User: The target is a flowering-plant (Mesangiospermae) protein containing the N-terminal domain of the ATP synthase F1 delta/epsilon subunit.

Target sequence: MQILLVDMVIVPATTGQMGVLPGHVATIAELKPGVLSVHEGNDVTKYFVSSGFAFIHGNSVADIVAVEAVPVDRIDVNLVQKGLQDFTQKLNSASTDLEKAEAQIGVDVHSALNSALTG

Starting minibinder: NNSSIILLYFAKLAQGALIRAIEEGRITIEQAKELFKEFLRQMYAVVNDDSLSDDEKRERGQEVFDRLEELLR

Folding the sequences together gives this model.
């Protein structure tokens, strides 16, 4: 997903929410699951992104390369809450390192999704 | 679903490997972008292949990640 920066994009970086304005120096931000907000005049468009990068270019372009980018208004809160319950149970009963790692990812993503829908 | 979790598991590994390679000066940021885009393309092909079991998807995903690591050496 490529964004021409007119006003601002706010990305959910691992270091915290990061605001990117036109003319920002070239940089890379590691994304965590969370809400990416695109501000264009009075319009704000919100996407949930899973994991990936924001590649900020010096020519006022942000290139978002993430596993998933979904408009927040398309997300079904009931499926999110069910997923959070299911992966929490998986994490609590996980026995191998792989099972624990996968369950933790499920919990982290669905927790971030739940926060995006309730916050 | 397990296919999405499998993709995310390997995507996290790829994030770490690419950041380390950038920090160590082995690749540029532009190279990291192209490598990550190709990594995701290959991973989507694996996890969307309905003929593969979850364990086969994990095995193939490991191969995709190993190829990425080879490019970062």
């Amino acid at each position: 997903m490529q964004i021409l920066l007119v006003d601002m994009v706010i990305v959910p970086a691992t270091t915290g929410q990061m605001g990117v304005l036109p003319g920002h120096v070239a940089t890379i931000a590691e994304l965590k699951p969370g809400v990416l907000s695109v501000h264009e005049g009075n319009d704000v468009t919100k996407y949930f992104v899973s994991s990936g990068f924001a590649f900020i270019h010096g020519n006022s372009v942000a290139d978002i390369v993430a596993v998933e980018a979904v408009p927040v208004d398309r997300i079904d809160v009931n499926l999110v809450q069910k997923g959070l319950q299911d992966f929490t149970q998986k994490l609590n009963s996980a026995s191998t390192d792989l099972e624990k790692a996968e369950a933790q990812i499920g919990v982290d993503v669905h927790s971030a999704l739940n926060s995006a829908l309730t916050g | 679903n397990n296919s999405s979790i499998i993709l995310l598991y390997f995507a996290k590994l790829a994030q770490g490997a690419l950041i380390r390679a950038i920090e160590e000066g082995r690749i540029t940021i532009e190279q990291a972008k192209e490598l990550f885009k190709e990594f995701l393309r290959q991973m989507y092909a694996v996890v969307n292949d309905d003929s593969l079991s979850d364990d086969e998807k994990r095995e193939r995903g490991q191969e995709v990640f190993d190829r990425l690591e080879e490019l970062l050496r």

Reply: All structures and binding outcomes here are computer predictions, not measurements.

User: In the first round, does I5L/F36L improve binding?

Reply: No, it is a predicted regression, so the starting design remains the current lead. In the binder's first helix, L5 meets target F87 and E102 just as isoleucine does. In its second helix, L36 keeps target F53 and V65 but loses G52, suggesting that leucine fills this surface less well than an aromatic ring.

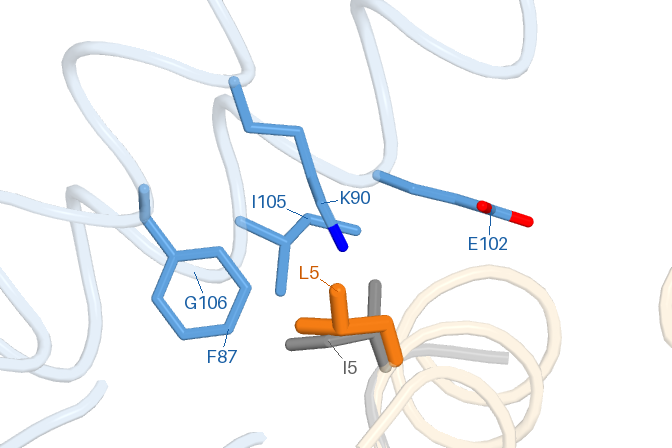
I5L beside target F87 and E102, with the old side chain gray, the new one orange and target residues blue. In every panel, a dashed line is a polar contact in that particular model; the text follows the consensus of the predictions, so the two can differ.

User: Would S3G/K33E tighten or loosen the grip?

Reply: Tighten it, the model predicts, making this the current lead. Position 3 has no steady target contact either way. E33, in the second helix, preserves lysine's contacts with target F55 and H57, but turns a salt bridge with target D63 into a meeting of like charges. The contacts don't explain the gain.

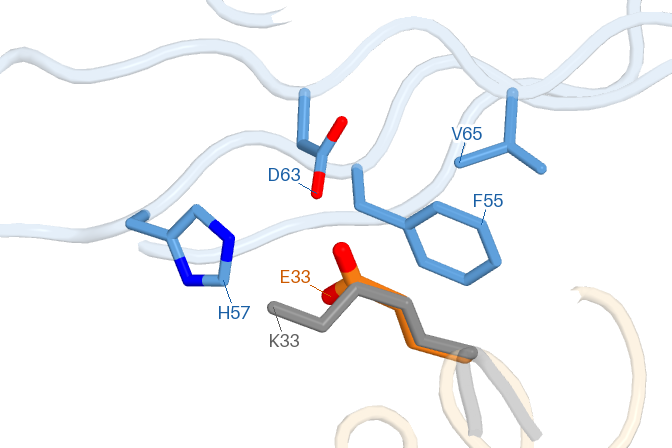
K33E with target F55, H57 and D63.

User: Should L18N/L40R bind worse than the current lead?

Reply: Yes, it is expected to be worse and is dropped. In the second helix, L40 only grazes the target, whereas R40 hydrogen-bonds to the backbone of target A66 and rests against V67. In the first helix, N18 still touches target F53, but a small polar amide may suit that ring less than leucine does.

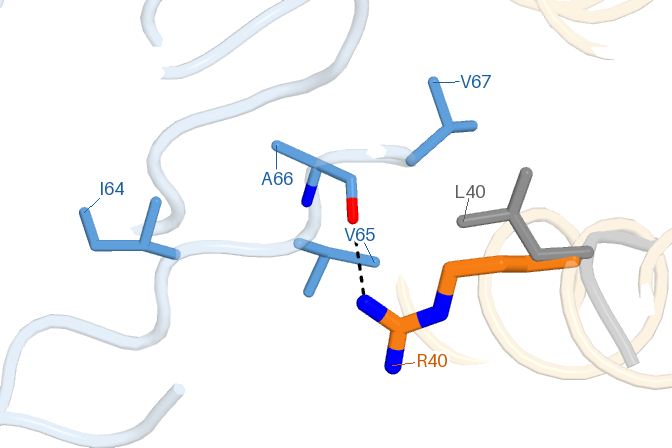
L40R near target V65, A66 and V67.

User: Would swapping the current lead for Y9R/V47T give a better binder?

Reply: Yes, a predicted improvement, and both replacements carry forward. R9, in the first helix, gives up tyrosine's contact with target A101, keeps L98 and I105, and adds a salt bridge to E102. Arginine plausibly fits because its stem can cover hydrophobic residues while its tip reaches the acid. Position 47 makes no steady contact, though its contribution cannot be excluded.

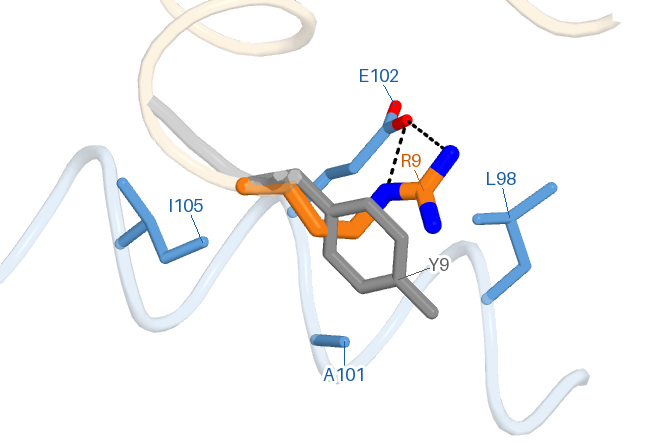
Y9R with target L98, A101, E102 and I105.

User: Is I19M/Y44R an improvement?

Reply: Yes, by prediction, and it becomes the current lead. The longer, flexible M19 keeps target F53 and also reaches target E30. In the second helix, Y44 hydrogen-bonds to the backbone of target V67, and R44 extends this to A66, which binder L40 now touches too. Either replacement could account for the gain.

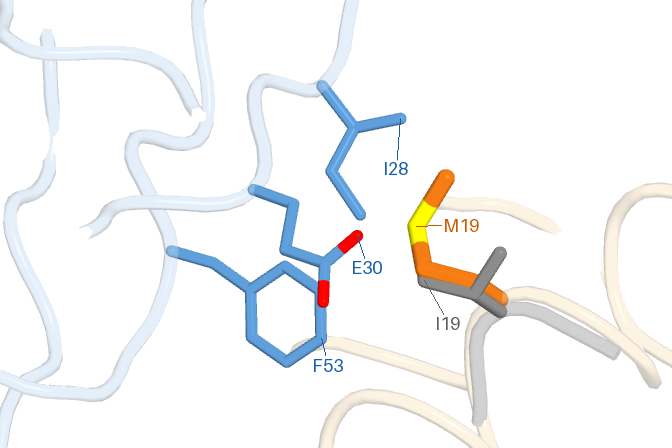
I19M beside target I28, E30 and F53.

User: Does L40K/R44G strengthen or weaken the hold?

Reply: It is predicted to weaken it, so neither stays. K40 adds a hydrogen bond to the backbone of target A66, but G44 loses arginine's bonds to A66 and V67. Glycine also tends to destabilize helices, which may add to the cost.

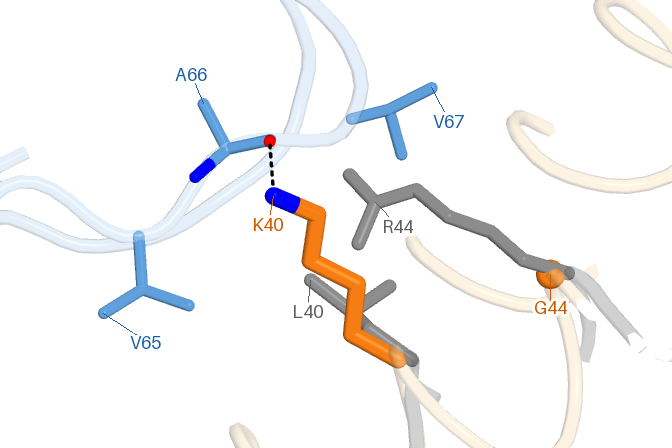
L40K/R44G near target V65, A66 and V67.

User: Should we expect worse binding from R9Y/K12L?

Reply: Yes, worse in the model, and the current lead stands. Y9 regains target A101 but forfeits the E102 salt bridge. Further along the first helix, K12 has no steady contact in the current lead, while L12 touches target S51 and I105. Binder Q15 meanwhile loses some contact with target S51 and G52, so the leucine may be disturbing its neighbor.

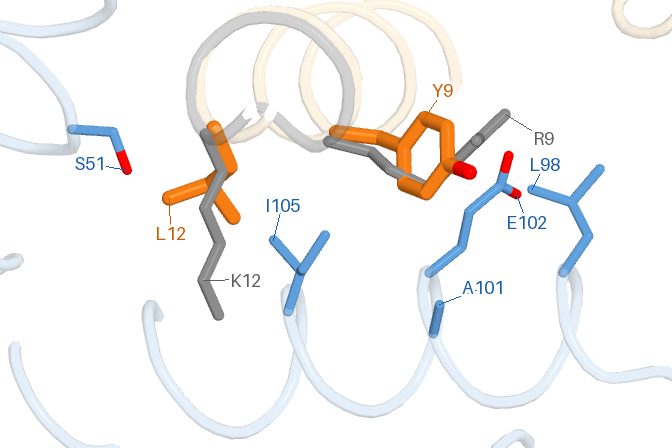
R9Y/K12L with target S51, L98, A101, E102 and I105.

User: Would L7K/L40R be a step up from the current lead?

Reply: No, it is a computed setback and is discarded. K7, in the first helix, stays against target V67 and adds a salt bridge to E68. R40 touches target V65 and hydrogen-bonds to the A66 backbone, while binder R44 loses its own bond there. The arginines may compete for the same site.

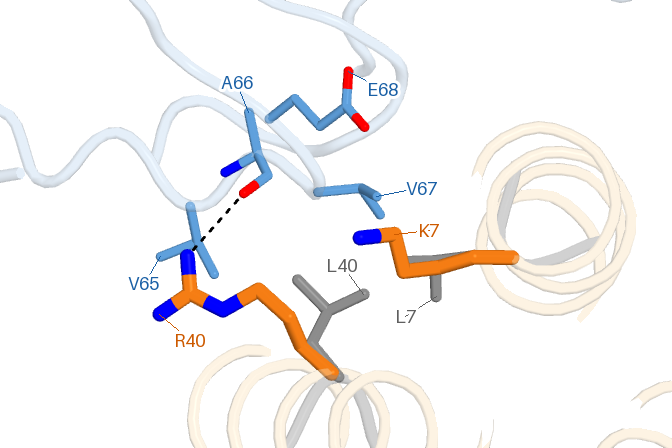
L7K/L40R with target V65, A66, V67 and E68.

User: Does L18M/A32R improve binding?

Reply: No, a large regression is predicted, and it is dropped. M18 retains leucine's contact with target F53. In the second helix, A32 only brushes target F55, whereas R32 reaches I28, and binder I29 loses target T27. A bulky charged residue may crowd this largely hydrophobic area, though the modest contact changes don't establish why the fall is so steep.

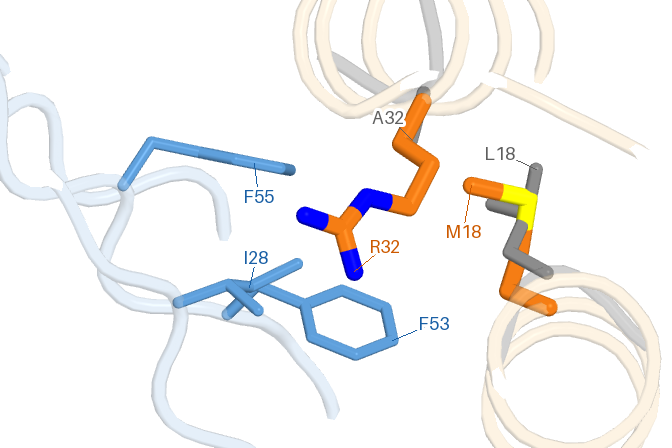
L18M/A32R near target I28, F53 and F55.

User: Would Q15M/E33R/L35Y tighten or loosen the grip?

Reply: Loosen it, by prediction, so none is kept. M15 covers the same surface as glutamine but cannot reproduce its hydrogen bonds to the backbone of target L31 and G52, a likely cost. R33 forms a salt bridge with target D63 but loses the hydrogen bond to H57. Position 35 has no steady contact before or after.

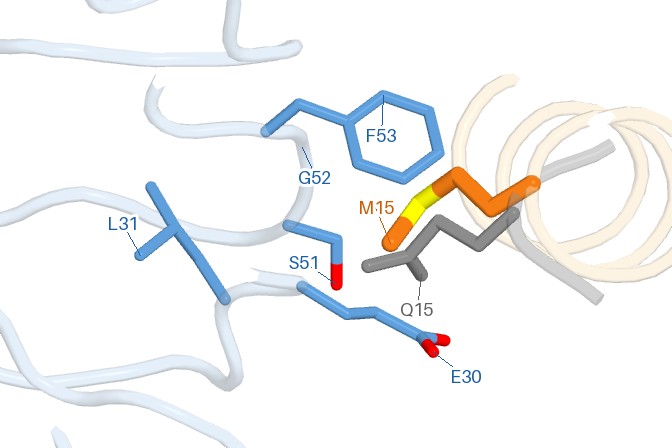
Q15M with target E30, L31, S51, G52 and F53.

User: Should R9Y/E23N/L35F bind worse than the current lead?

Reply: No, about the same in the prediction, and the current lead stays. Y9 again trades the salt bridge with target E102 for contact with A101, while positions 23 and 35 stay clear of the target. This suggests that the bridge is dispensable and that K12L may have been the liability in R9Y/K12L.

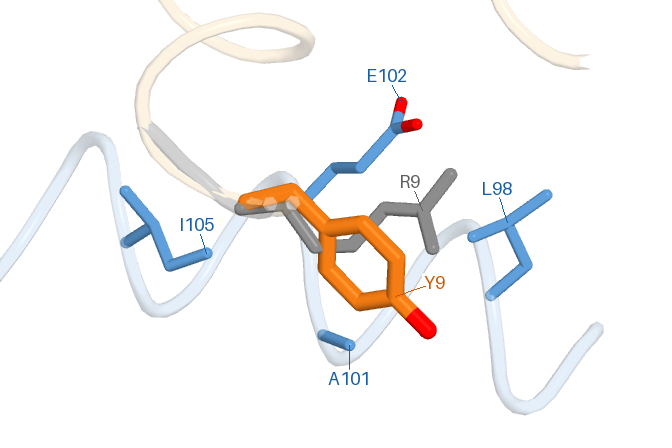
R9Y beside target L98, A101, E102 and I105.

User: Would switching to L8R/E33D help?

Reply: No, it is a predicted setback and is set aside. In the first helix, L8 lies against target V67 and I105. R8 loses V67 but gains V109 and a salt bridge to E68. The shorter D33 keeps glutamate's contacts, including the like charge near target D63. These contacts offer no clear cause.

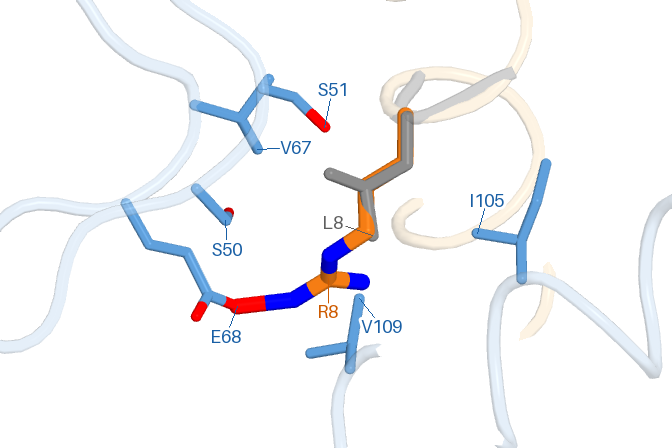
L8R with target V67, E68, I105 and V109.

User: Does L8E/E33F/R44K represent an improvement?

Reply: Yes, a predicted improvement, and it becomes the current lead. E8 keeps target V67 and I105, adds V109, and hydrogen-bonds to S50 and S51, including the S51 backbone. Serine hydroxyls and backbone amides are natural partners for a carboxylate.

F33 gives up the hydrogen bond to target H57 but removes the like charge near D63, and spreads from F55 onto I28, F53 and V65, a hydrophobic patch suited to a ring. Positions 8 and 33 plausibly outweigh the losses: K44 only skims target A66 and V67, and binder K37 loses its salt bridge to D63.

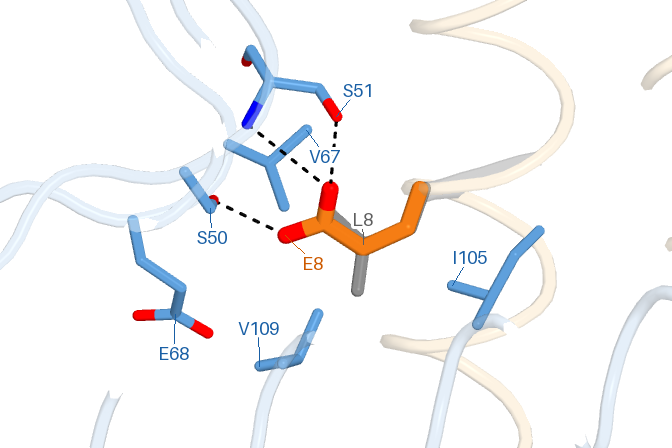
L8E with target S50, S51, V67, I105 and V109.

User: Does E8L/I22V make the hold firmer or looser?

Reply: Much looser, the model predicts, so it is dropped. L8 keeps target V67 and I105 but loses V109 and the hydrogen bonds to S50 and S51. V22, in the first helix, loses isoleucine's faint touch on target I28, and binder F33 also loses I28. The missing serine bonds are a likely cause, though I22V may share responsibility.

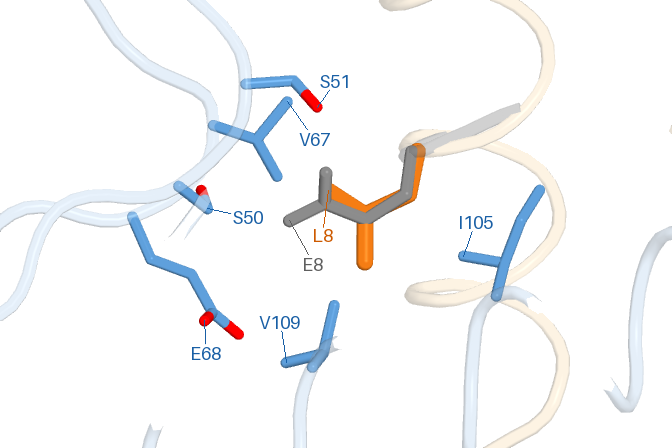
E8L with target S50, S51, V67, I105 and V109.

User: Is N2R/L40Y likely to bind worse?

Reply: No, its computed binding is about the same, and the current lead is retained. Near the binder's N-terminus, R2 replaces a hydrogen bond to target K90 with a nearby like charge. Y40 broadens leucine's contact with target A66 to V65 and V67, and hydrogen-bonds to the A66 backbone. A loss and a gain may cancel, or both may matter little.

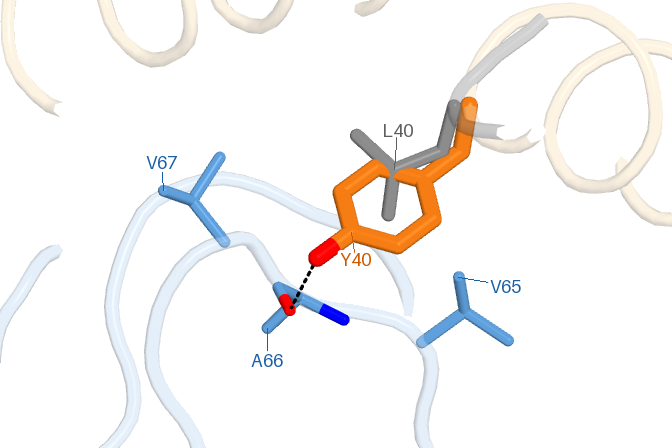
L40Y along target V65, A66 and V67.

User: Would replacing the current lead with L7K/F33V be an advance?

Reply: No, a setback is expected, so neither is adopted. K7 still touches target V67, this time without an E68 salt bridge. V33 keeps only target F55, losing I28, F53, D63 and V65. Valine seems too small for the patch, even though binder K37 recovers its salt bridge to D63.

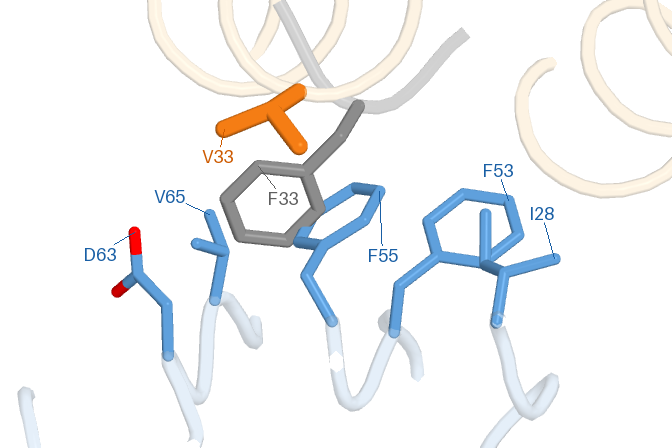
F33V with target I28, F53, F55, D63 and V65.

User: Does E8R/A11V improve binding?

Reply: No, it is a predicted regression, leaving the current lead in place. R8 keeps the hydrophobic contacts and a hydrogen bond to target S50, and gains a salt bridge to E68, but loses the bonds to S51. In the first helix, V11 presses on target S51 and V67, which alanine only grazes. Lost S51 bonding or crowding by valine could be responsible.

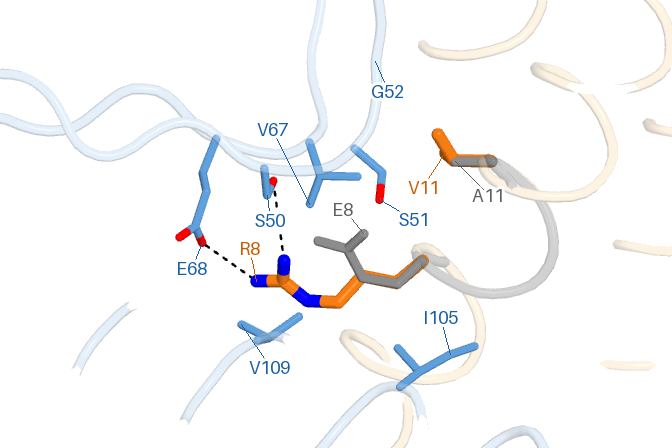
E8R/A11V with target S50, S51, V67, E68, I105 and V109.

User: Which design is best overall?

Reply: The one from the L8E/E33F/R44K round, which is predicted to bind far better than the start and has a confidently modelled interface. Altogether it carries S3G/L8E/Y9R/I19M/K33F/Y44K/V47T.

Final sequence: NNGSIILERFAKLAQGALMRAIEEGRITIEQAFELFKEFLRQMKAVTNDDSLSDDEKRERGQEVFDRLEELLR

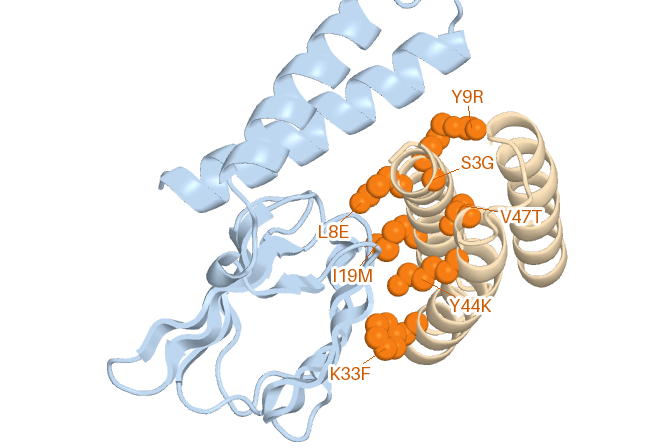
The final complex, with the target pale blue, the binder pale orange and side chains that differ from the start as orange spheres.

User: What does this target want from a binder?

Reply: The predictions favor hydrophobic coverage anchored by well-placed hydrogen bonds, although the replacements come in groups, so individual roles are inferred. The binder's polar anchors are glutamate at 8, facing target S50 and S51, and glutamine at 15, bonding to the backbone of target L31 and G52.

Phenylalanines at binder positions 33 and 36, with L18, M19 and I29, cover the target patch formed by I28, F53, F55 and V65. Binder I5 and L7 meet target F87 and V67, respectively. Position 9 needs to cover target L98 and I105, which either arginine or tyrosine appears able to do.

The predictions argue against smaller aliphatic residues at binder positions 33 and 36, a bulky charge at 32, glycine at 44, and giving up the hydrogen bonds at 8 or 15. Added positive charges at 7, 8 or 40 appear only in designs predicted to bind worse, even when they form a new salt bridge or hydrogen bond.